Substitutions in a nanobody against a YlxR domain-containing protein

The target was a YlxR domain-containing protein, with this sequence: MCTVIVGDAPRRTCIACRQKADRDELTRFVIRPDQHPAIVHDVSATLPGRGAWVHPDAACLKKALTSASFARAFRTKVTASDLPRMDTEPKKSG

The starting nanobody, numbered sequentially along its chain, was: EVQLVESGGGLVQPGGSLRLSCAASGFEFEYYIMSWVRQAPGKGLEWIGRIFPFGATDYNPSLKSLVTISRDNSKNTLYLQMNSLRAEDTATYYCARYAERSKTRLDIWGQGTTVTVSS

Folding the sequences together gives this model.
């Protein structure tokens, strides 16, 4: 017996452009302090914790990939090494 | 202009493997979500999966064990690795780009490359 009030579509604010959008149209990041980089893309949007939401476009991604944007979103200190990287596949030691 | 060109299709025997490539041009490839979609003869489009700018992937659950999507942002190239191919994997395979600000709409498509799995 699970009766859930199905109301308004969930909306989130993009941390880059500050516009609201349906969460299904946004990319979610979470902070995992025990990982490097600590800020990770939550593909399924199911990981626990505060999410930072970003439009999946060049302008918003470029703007969001700063320590200041994520520090504000996560309410915690963020350094450049915490930021997600585009070439994140580690090579096997050569 | 904005263009996607698939390659690597062909005839392959059941149980075989094949890697498809998609060359992208005319846009900042590294910032876009990219996708593979296939269409078997006489059938509708079947979404295979997508890859995000940071390398994370999201797959059609029915195909997850058979395919791997990867990207090389330095070469503006998207890849689809397919393993343990079966006759039912015969299809035209399309590279597609997700539209800006969307996780649901594919706005640019390649011409497709045909894979035939047959003895």
């Amino acid at each position: 017996m699970c009766t859930v009030i199905v109301g308004d579509a969930p909306r989130r604010t993009c941390i880059a452009c500050r516009q609201k959008a349906d969460r299904d149209e946004l990319t979610r990041f979470v902070i995992r302090p025990d990982q490097h980089p600590a800020i990770v893309h939550d593909v399924s949007a199911t990981l626990p914790g505060r999410g930072a939401w970003v439009h999946p476009d060049a302008a918003c991604l470029k703007k969001a990939l700063t320590s200041a944007s994520f520090a504000r979103a996560f309410r915690t200190k963020v350094t450049a090494s915490d930021l997600p990287r585009m070439d994140t596949e580690p090579k096997k030691s050569g | 202009e904005v263009q996607l060109v698939e390659s690597g299709g062909g005839l392959v025997q059941p149980g075989g493997s094949l890697r498809l490539s998609c060359a992208a041009s005319g846009f900042e490839f590294e910032y876009y979500i990219m996708s593979w979609v296939r269409q078997a003869p006489g059938k509708g489009l079947e979404w295979i999966g997508r890859i995000f700018p940071f390398g994370a992937t999201d797959y059609n659950p029915s195909l997850k064990s058979l395919v791997t999507i990867s990207r090389d942002n330095s070469k503006n190239t998207l890849y689809l690795q397919m393993n343990s191919l079966r006759a039912e994997d015969t299809a035209t395979y399309y590279c597609a780009r997700y539209a800006e600000r969307s996780k649901t709409r594919l706005d640019i498509w390649g011409q497709g490359t045909t894979v035939t799995v047959s003895s």

All structures and binding effects described here were computed, and none was measured.

The first candidate was F52Q+P53W+E100K. In the binder's CDR2, Phe52 had rested on target His41 and Val43, and Pro53 on target Met86, while Glu100 in CDR3 lay against target Asp57. The modelled interface deteriorated, and the starting design remained the reference. Gln52 hydrogen-bonded to target His41 but left Val43, and Lys100 stayed against Asp57. Trp53 reached target Thr27, Phe29, Leu61 and Leu65, while binder Phe54 lost Leu61 and gained His41, so the large ring may have crowded its neighbor.

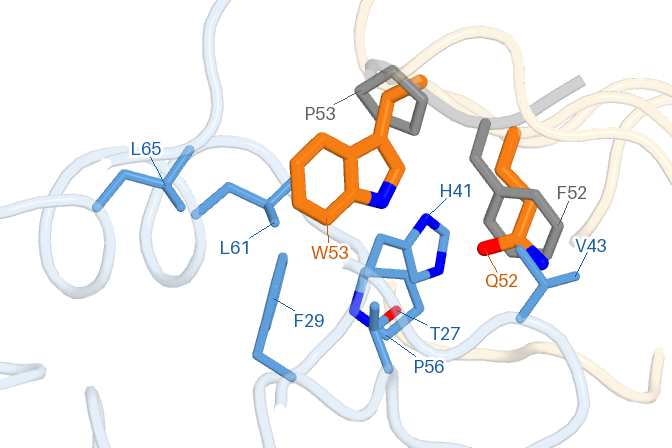
P53W and F52Q near target Phe29, His41 and Leu61, with old side chains gray, new ones orange and target residues blue. The close-ups each come from a single predicted structure, whose polar contacts are dashed; some don't hold up in repeat predictions, and the text doesn't count them.

F54L+R101Y+T104V changed CDR2 and CDR3. Binder Phe54 had occupied a largely hydrophobic target patch of Phe29, Leu61, Leu65, Pro84, Arg85 and Met86. Arg101 had hydrogen-bonded to target Gln19 and His55 and formed a salt bridge with Asp57; Thr104 had no lasting contact. The calculation strongly disfavored this candidate and could not place it reliably on the target. Losing both an aromatic ring and a positive charge was a plausible cause.

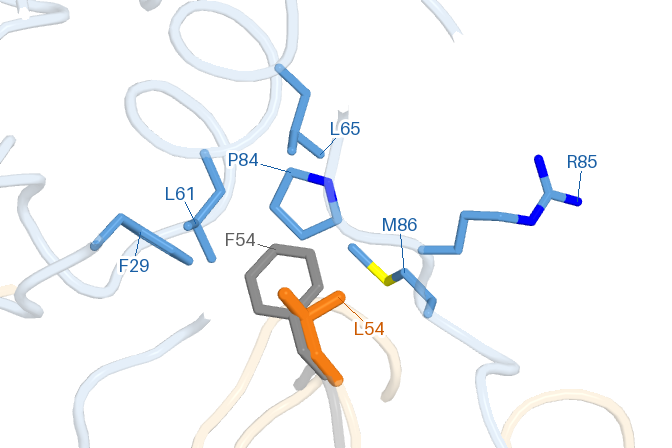
F54L overlaid on the reference pose, among target Phe29, Leu61, Leu65 and Met86.

F27Y+F52W+F54W enlarged three binder aromatics: Phe27 in CDR1, which had no steady partner, Phe52 on target His41 and Val43, and Phe54 in the hydrophobic patch. It was predicted to bind more tightly and became the reference. Tyr27 remained out of contact, and Trp52 kept the same partners. Trp54 gave up target Arg85 and Met86 but reached Thr27 and His41, hydrogen-bonding to the latter. An indole offers a broad face and a hydrogen-bond donor, which probably suited a hydrophobic patch with a polar edge.

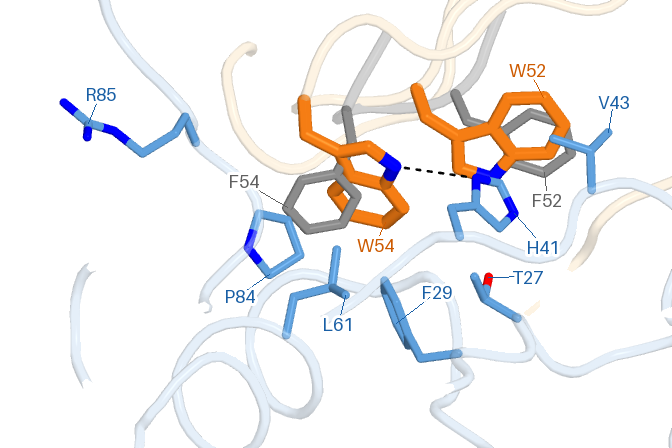
F54W and F52W beside target Thr27, Phe29, His41 and Val43.

W52A+P53N+R101S replaced the binder's Trp52 on target His41 and Val43, its Pro53 on Met86, and its Arg101 on His55 and Asp57. This candidate came out far behind in the prediction. No dependable binding arrangement emerged, so the cause could only be inferred: two loops had lost large contacting side chains, and removing proline may also have loosened CDR2.

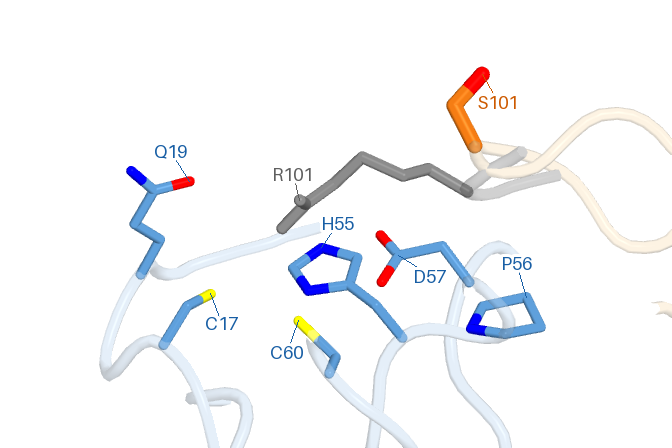
R101S overlaid on the reference pose, near target Gln19, His55 and Asp57.

E28D shortened the CDR1 glutamate that formed a salt bridge with target Lys62. The substitution was predicted to destabilize the complex. Asp28 still made the bridge, so the contacts did not explain the result, although glutamate's extra reach may have allowed better geometry.

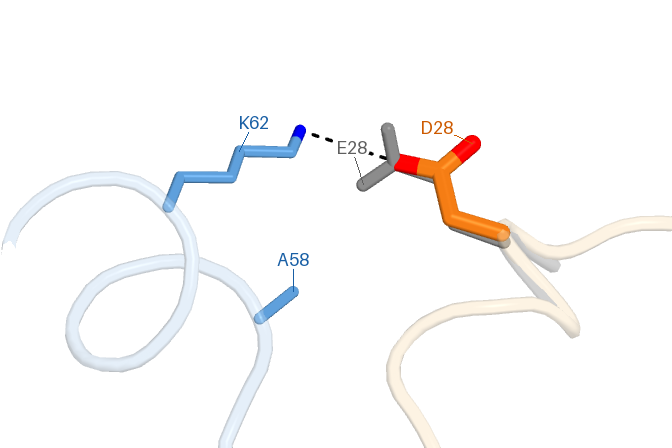
E28D beside target Ala58 and Lys62.

E28W exchanged the same partner of target Lys62 for a bulky, uncharged ring. The modelled interface deteriorated sharply. Trp28 lay against target Pro90 and Lys91, and the salt bridge was gone. Hydrogen bonds appeared from the binder's Tyr27 backbone to target Ser93 and from its Ser102 to target Glu25, but binder Glu100 came close to the like charge of target Asp57. Taken with E28D, this suggested that both charge and length mattered at position 28.

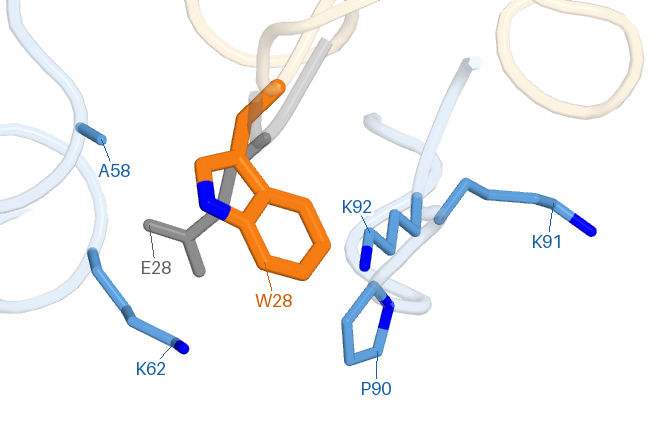
E28W with target Lys62, Pro90 and Lys91.

E100S+R101K+T104S was confined to CDR3. Glu100 had lain against target Asp57, Arg101 had engaged target His55 and Asp57, and Thr104 had lacked a steady partner. The calculation favored the candidate, which became the reference. Ser100 only grazed Asp57, while Lys101 kept the packing and salt bridge without the His55 hydrogen bond. Binder Ser104 and Ser102 now hydrogen-bonded to target Glu25, and Trp52 to target Thr27. Removing an acid beside Asp57 and engaging Glu25 may both have helped.

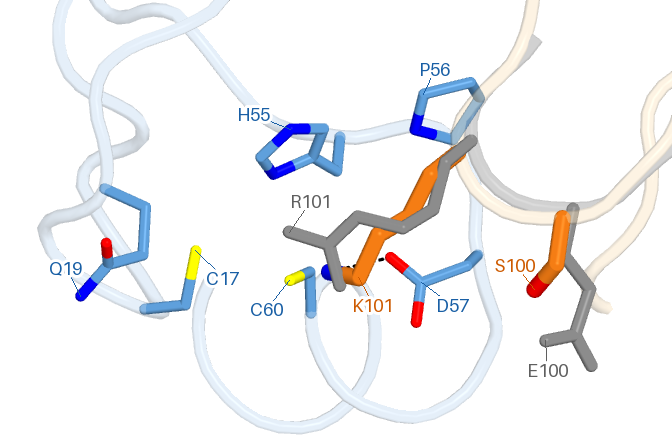
R101K and E100S near target His55, Pro56 and Asp57.

A56S added a hydroxyl to a CDR2 alanine that rested on target His41. The modelled interface improved, and this became the new reference. Ser56 retained the packing and added a hydrogen bond to His41, while the binder's framework Ser70 met target Pro90. The hydroxyl probably supplied a polar partner for the histidine with little added bulk.

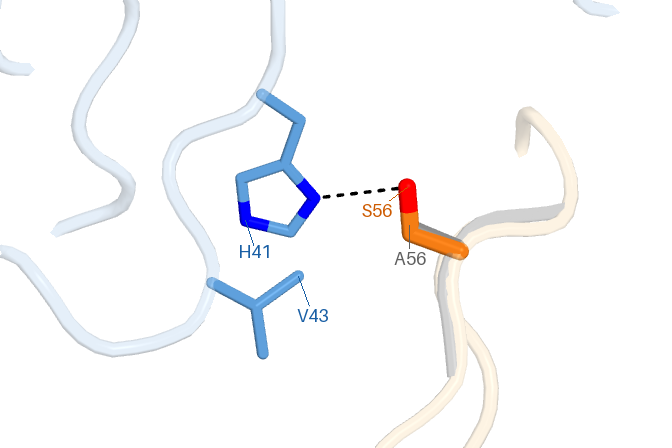
A56S beside target His41 and Val43.

S100A removed the hydroxyl from the binder serine that grazed target Asp57. Predicted binding was essentially unchanged, and Ser100 was kept. Ala100 brushed target Pro56 and Asp57, and binder Ser70 lost target Pro90. Neither the hydroxyl nor that framework contact appeared important.

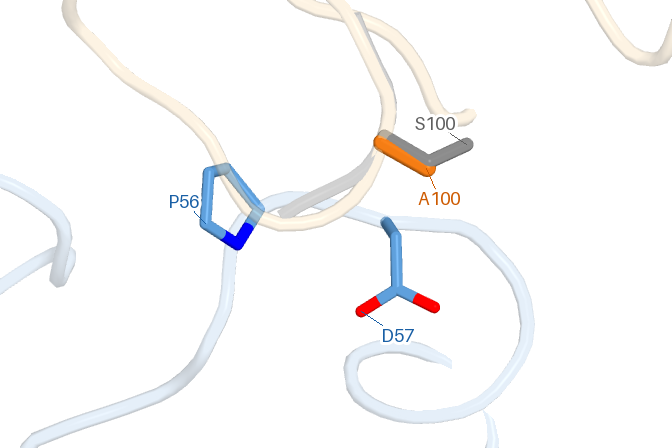
S100A beside target Pro56 and Asp57.

S104A made the same exchange at binder Ser104, which hydrogen-bonded to target Glu25 through its side chain and backbone. The candidate was predicted to bind more weakly. Ala104 had no lasting contact, and binder Ser102 also lost its bond to Glu25. This hydroxyl therefore seemed to hold a stretch of CDR3 against the target's carboxylate.

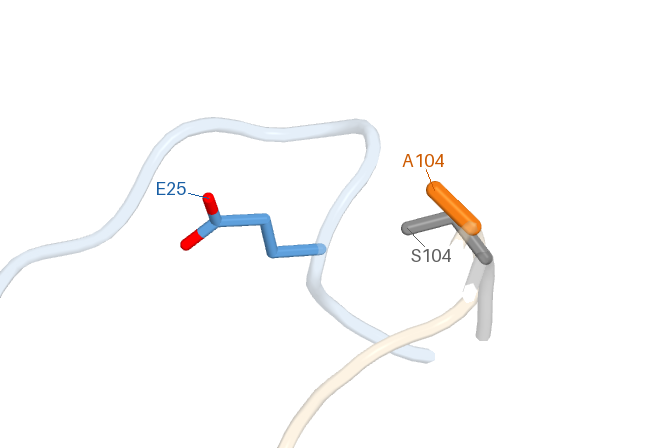
S104A beside target Glu25.

I33V+G55R+S104D altered every CDR. Binder Ile33 had rested on target Pro56, Gly55 had skimmed target Thr88, and Ser104 had bonded to target Glu25. The combination was predicted to destabilize the complex greatly. Arg55 gained a salt bridge with target Asp87, but Val33 scarcely reached Pro56 and Asp104 disengaged. The binder also lost the Trp52 bond to Thr27, the Ser102 bond to Glu25 and the Ser70 contact with Pro90. Repulsion between Asp104 and Glu25 was a likely contributor, though the other substitutions could have shared the cost.

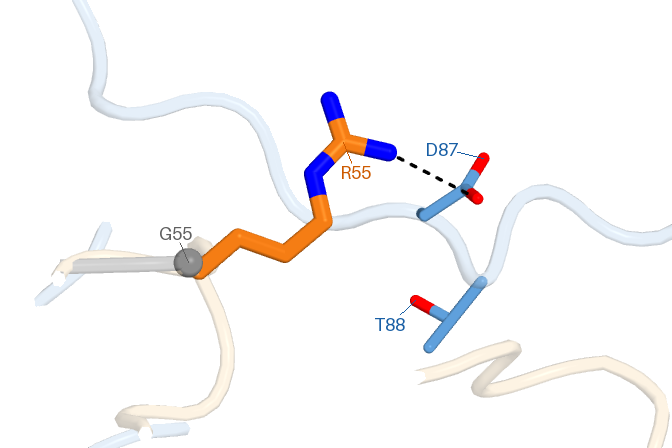
G55R near target Asp87 and Thr88.

In E30D+K101H+S102I, the outgoing binder residues were Glu30, lightly touching target Met86, Lys101, on target His55 and Asp57, and Ser102, bonded to target Glu25. The calculation disfavored it. Asp30 still brushed Met86, but neither His101 nor Ile102 held a contact. The binder shifted, its Lys103 leaving Glu25 and its Ser70 leaving Pro90. A mostly neutral histidine and a nonpolar isoleucine probably matched this acidic surface poorly.

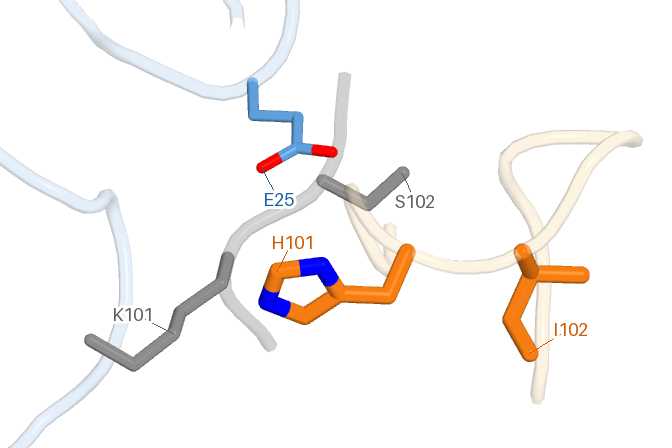
K101H and S102I near target Glu25, with the reference binder overlaid on the new pose.

I33E put a charge in place of the CDR1 isoleucine on target Pro56. It came out about level in the prediction and was not retained. Glu33 only skimmed target Thr27 and Pro56. Binder Trp54 gained target Met86, Lys101 made a backbone hydrogen bond with target Pro56, and Lys103 bonded to target Thr27. These gains may have offset the loss of the binder's Lys101 salt bridge and its Trp52 and Ser102 hydrogen bonds.

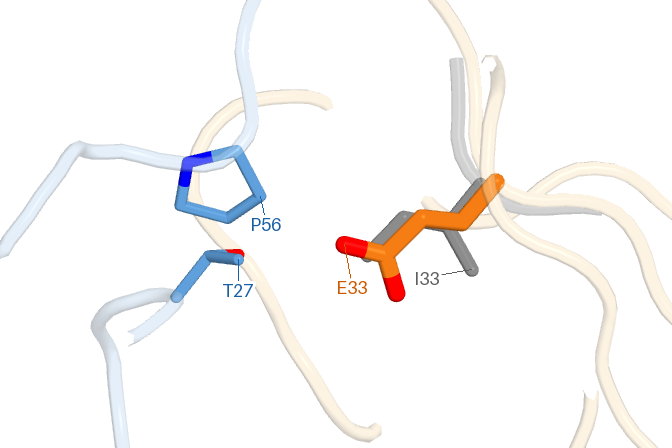
I33E near target Thr27 and Pro56.

Y31M replaced the CDR1 tyrosine lying across target Ala58, Leu61, Lys62 and Met86. The calculation showed no clear preference, so Tyr31 stayed. Met31 covered the same residues, and binder Trp54 picked up Met86. Nonpolar bulk seemed to matter more here than the ring or its hydroxyl.

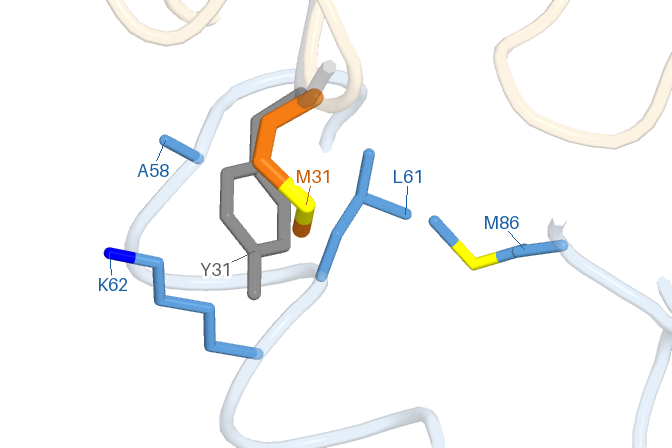
Y31M among target Ala58, Leu61, Lys62 and Met86.

W54F restored the starting residue where binder Trp54 spanned the hydrophobic patch and bonded to target His41. The candidate was predicted to bind much more weakly. Phe54 stayed in the patch and gained target Met86, but lost Thr27 and His41. Elsewhere the binder lost the Trp52 bond to Thr27, the Asp58 contact with Val43 and the Lys101 salt bridge to Asp57. This isolated the value of Trp54 and suggested that it helped seat the wider interface.

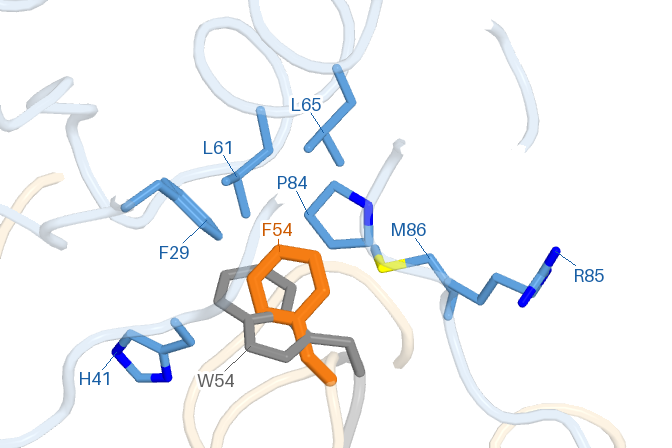
W54F among target Phe29, His41, Leu61 and Leu65.

W52F reverted the other CDR2 tryptophan, which bonded to target Thr27 and rested on His41 and Val43. The modelled interface was about as good as before, and the reference stood. Phe52 touched only His41, so the Thr27 bond and Val43 contact apparently added little.

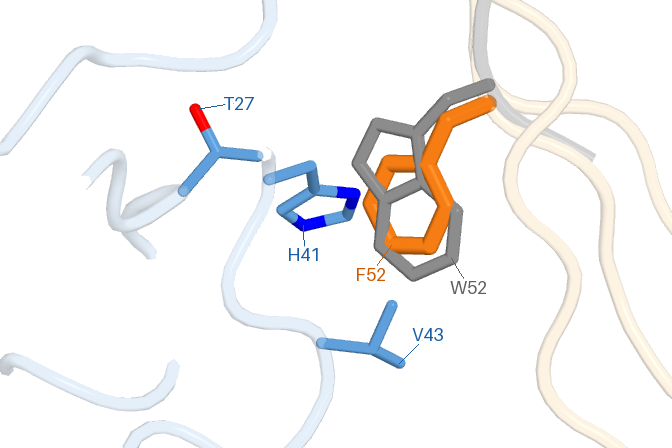
W52F near target Thr27, His41 and Val43.

W52N+S56L+K103M replaced that same tryptophan, the serine bonded to target His41, and binder Lys103, which lay along target Asp24, Glu25 and Leu26 and hydrogen-bonded to Glu25 and the Leu26 backbone. It fell far behind in the prediction, with no trustworthy placement on the target. Disturbing the His41 and Glu25 regions together may have been responsible, but no single substitution could be blamed.

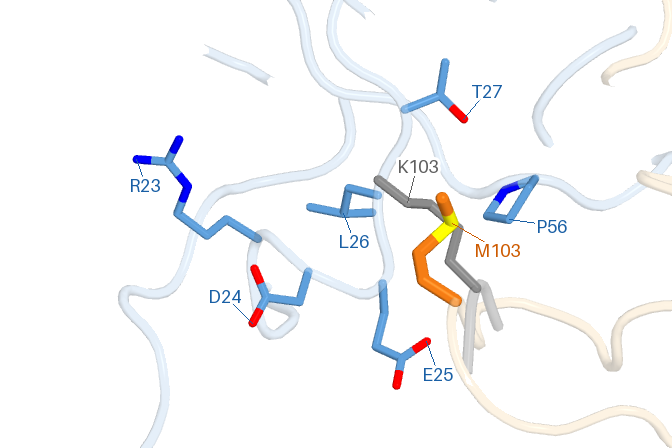
K103M overlaid on the reference pose, beside target Asp24, Glu25 and Leu26.

W52Y+W54F+K101R kept each residue's chemical class. Binder Trp52 had met target Thr27, His41 and Val43, Trp54 the hydrophobic patch and its polar edge, and Lys101 target His55 and Asp57. The candidate was disfavored by the calculation. Tyr52 kept its neighbors without the hydrogen bond, Phe54 again missed Thr27 and His41, and binder Ser104 lost its backbone bond to target Glu25. Arg101 added hydrogen bonds to target Gln19, His55 and the Pro56 backbone. Given the result for W54F alone, losing Trp54 was the probable cost, perhaps softened by the arginine.

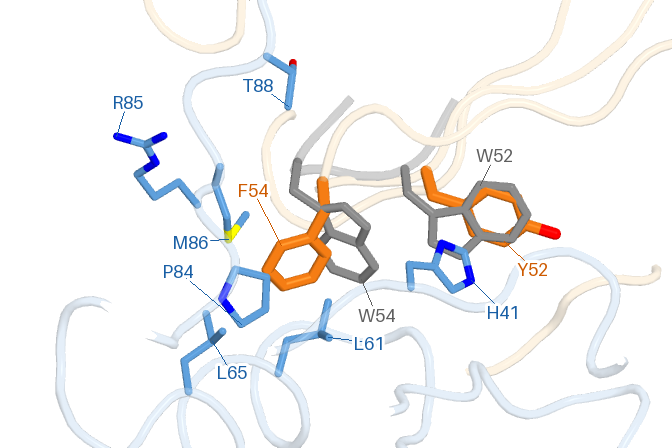
W54F and W52Y near target His41, Leu61, Leu65 and Met86.

The best design was the reference established by A56S. It carried F27Y+F52W+F54W+A56S+E100S+R101K+T104S and came out far ahead of the start in the prediction, with a confidently modelled interface.

Its sequence was: EVQLVESGGGLVQPGGSLRLSCAASGYEFEYYIMSWVRQAPGKGLEWIGRIWPWGSTDYNPSLKSLVTISRDNSKNTLYLQMNSLRAEDTATYYCARYASKSKSRLDIWGQGTTVTVSS

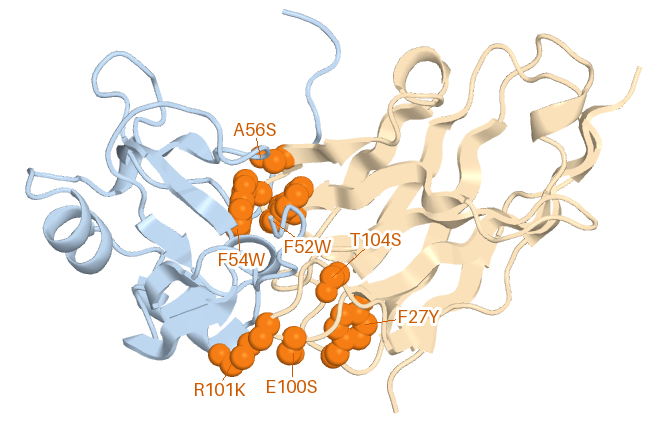
The whole final complex, with the target pale blue, the binder pale orange and side chains that differ from the start as orange spheres.

The predictions favored a binder anchored by tryptophan at position 54, covering target Phe29, Leu61, Leu65 and Pro84 while hydrogen-bonding to His41. Around it they favored serine at 56 for target His41, glutamate at 28 for target Lys62, and serine at 104 for target Glu25. A positive side chain at 101 facing target Asp57, together with binder Ser102 and Lys103 near target Glu25, also appeared useful, although these positions were changed only in combinations. There was more freedom at binder position 31 (tyrosine or methionine), 33 (isoleucine or glutamate), 52 (tryptophan or phenylalanine) and 100 (serine or alanine).

The calculations argued against shrinking the binder's Trp54, shortening Glu28 or exchanging it for a bulky neutral residue, and removing the Ser104 hydroxyl. Combinations that replaced Pro53, removed the ring at 52 or took away the charge at 101 were also disfavored. New contacts at the margins, such as a salt bridge to target Asp87, did not make up for the losses that accompanied them. Overall, the predictions favored a large aromatic on the hydrophobic patch, small hydroxyl side chains beside target His41 and Glu25, and complementary charges facing target Lys62 and Asp57.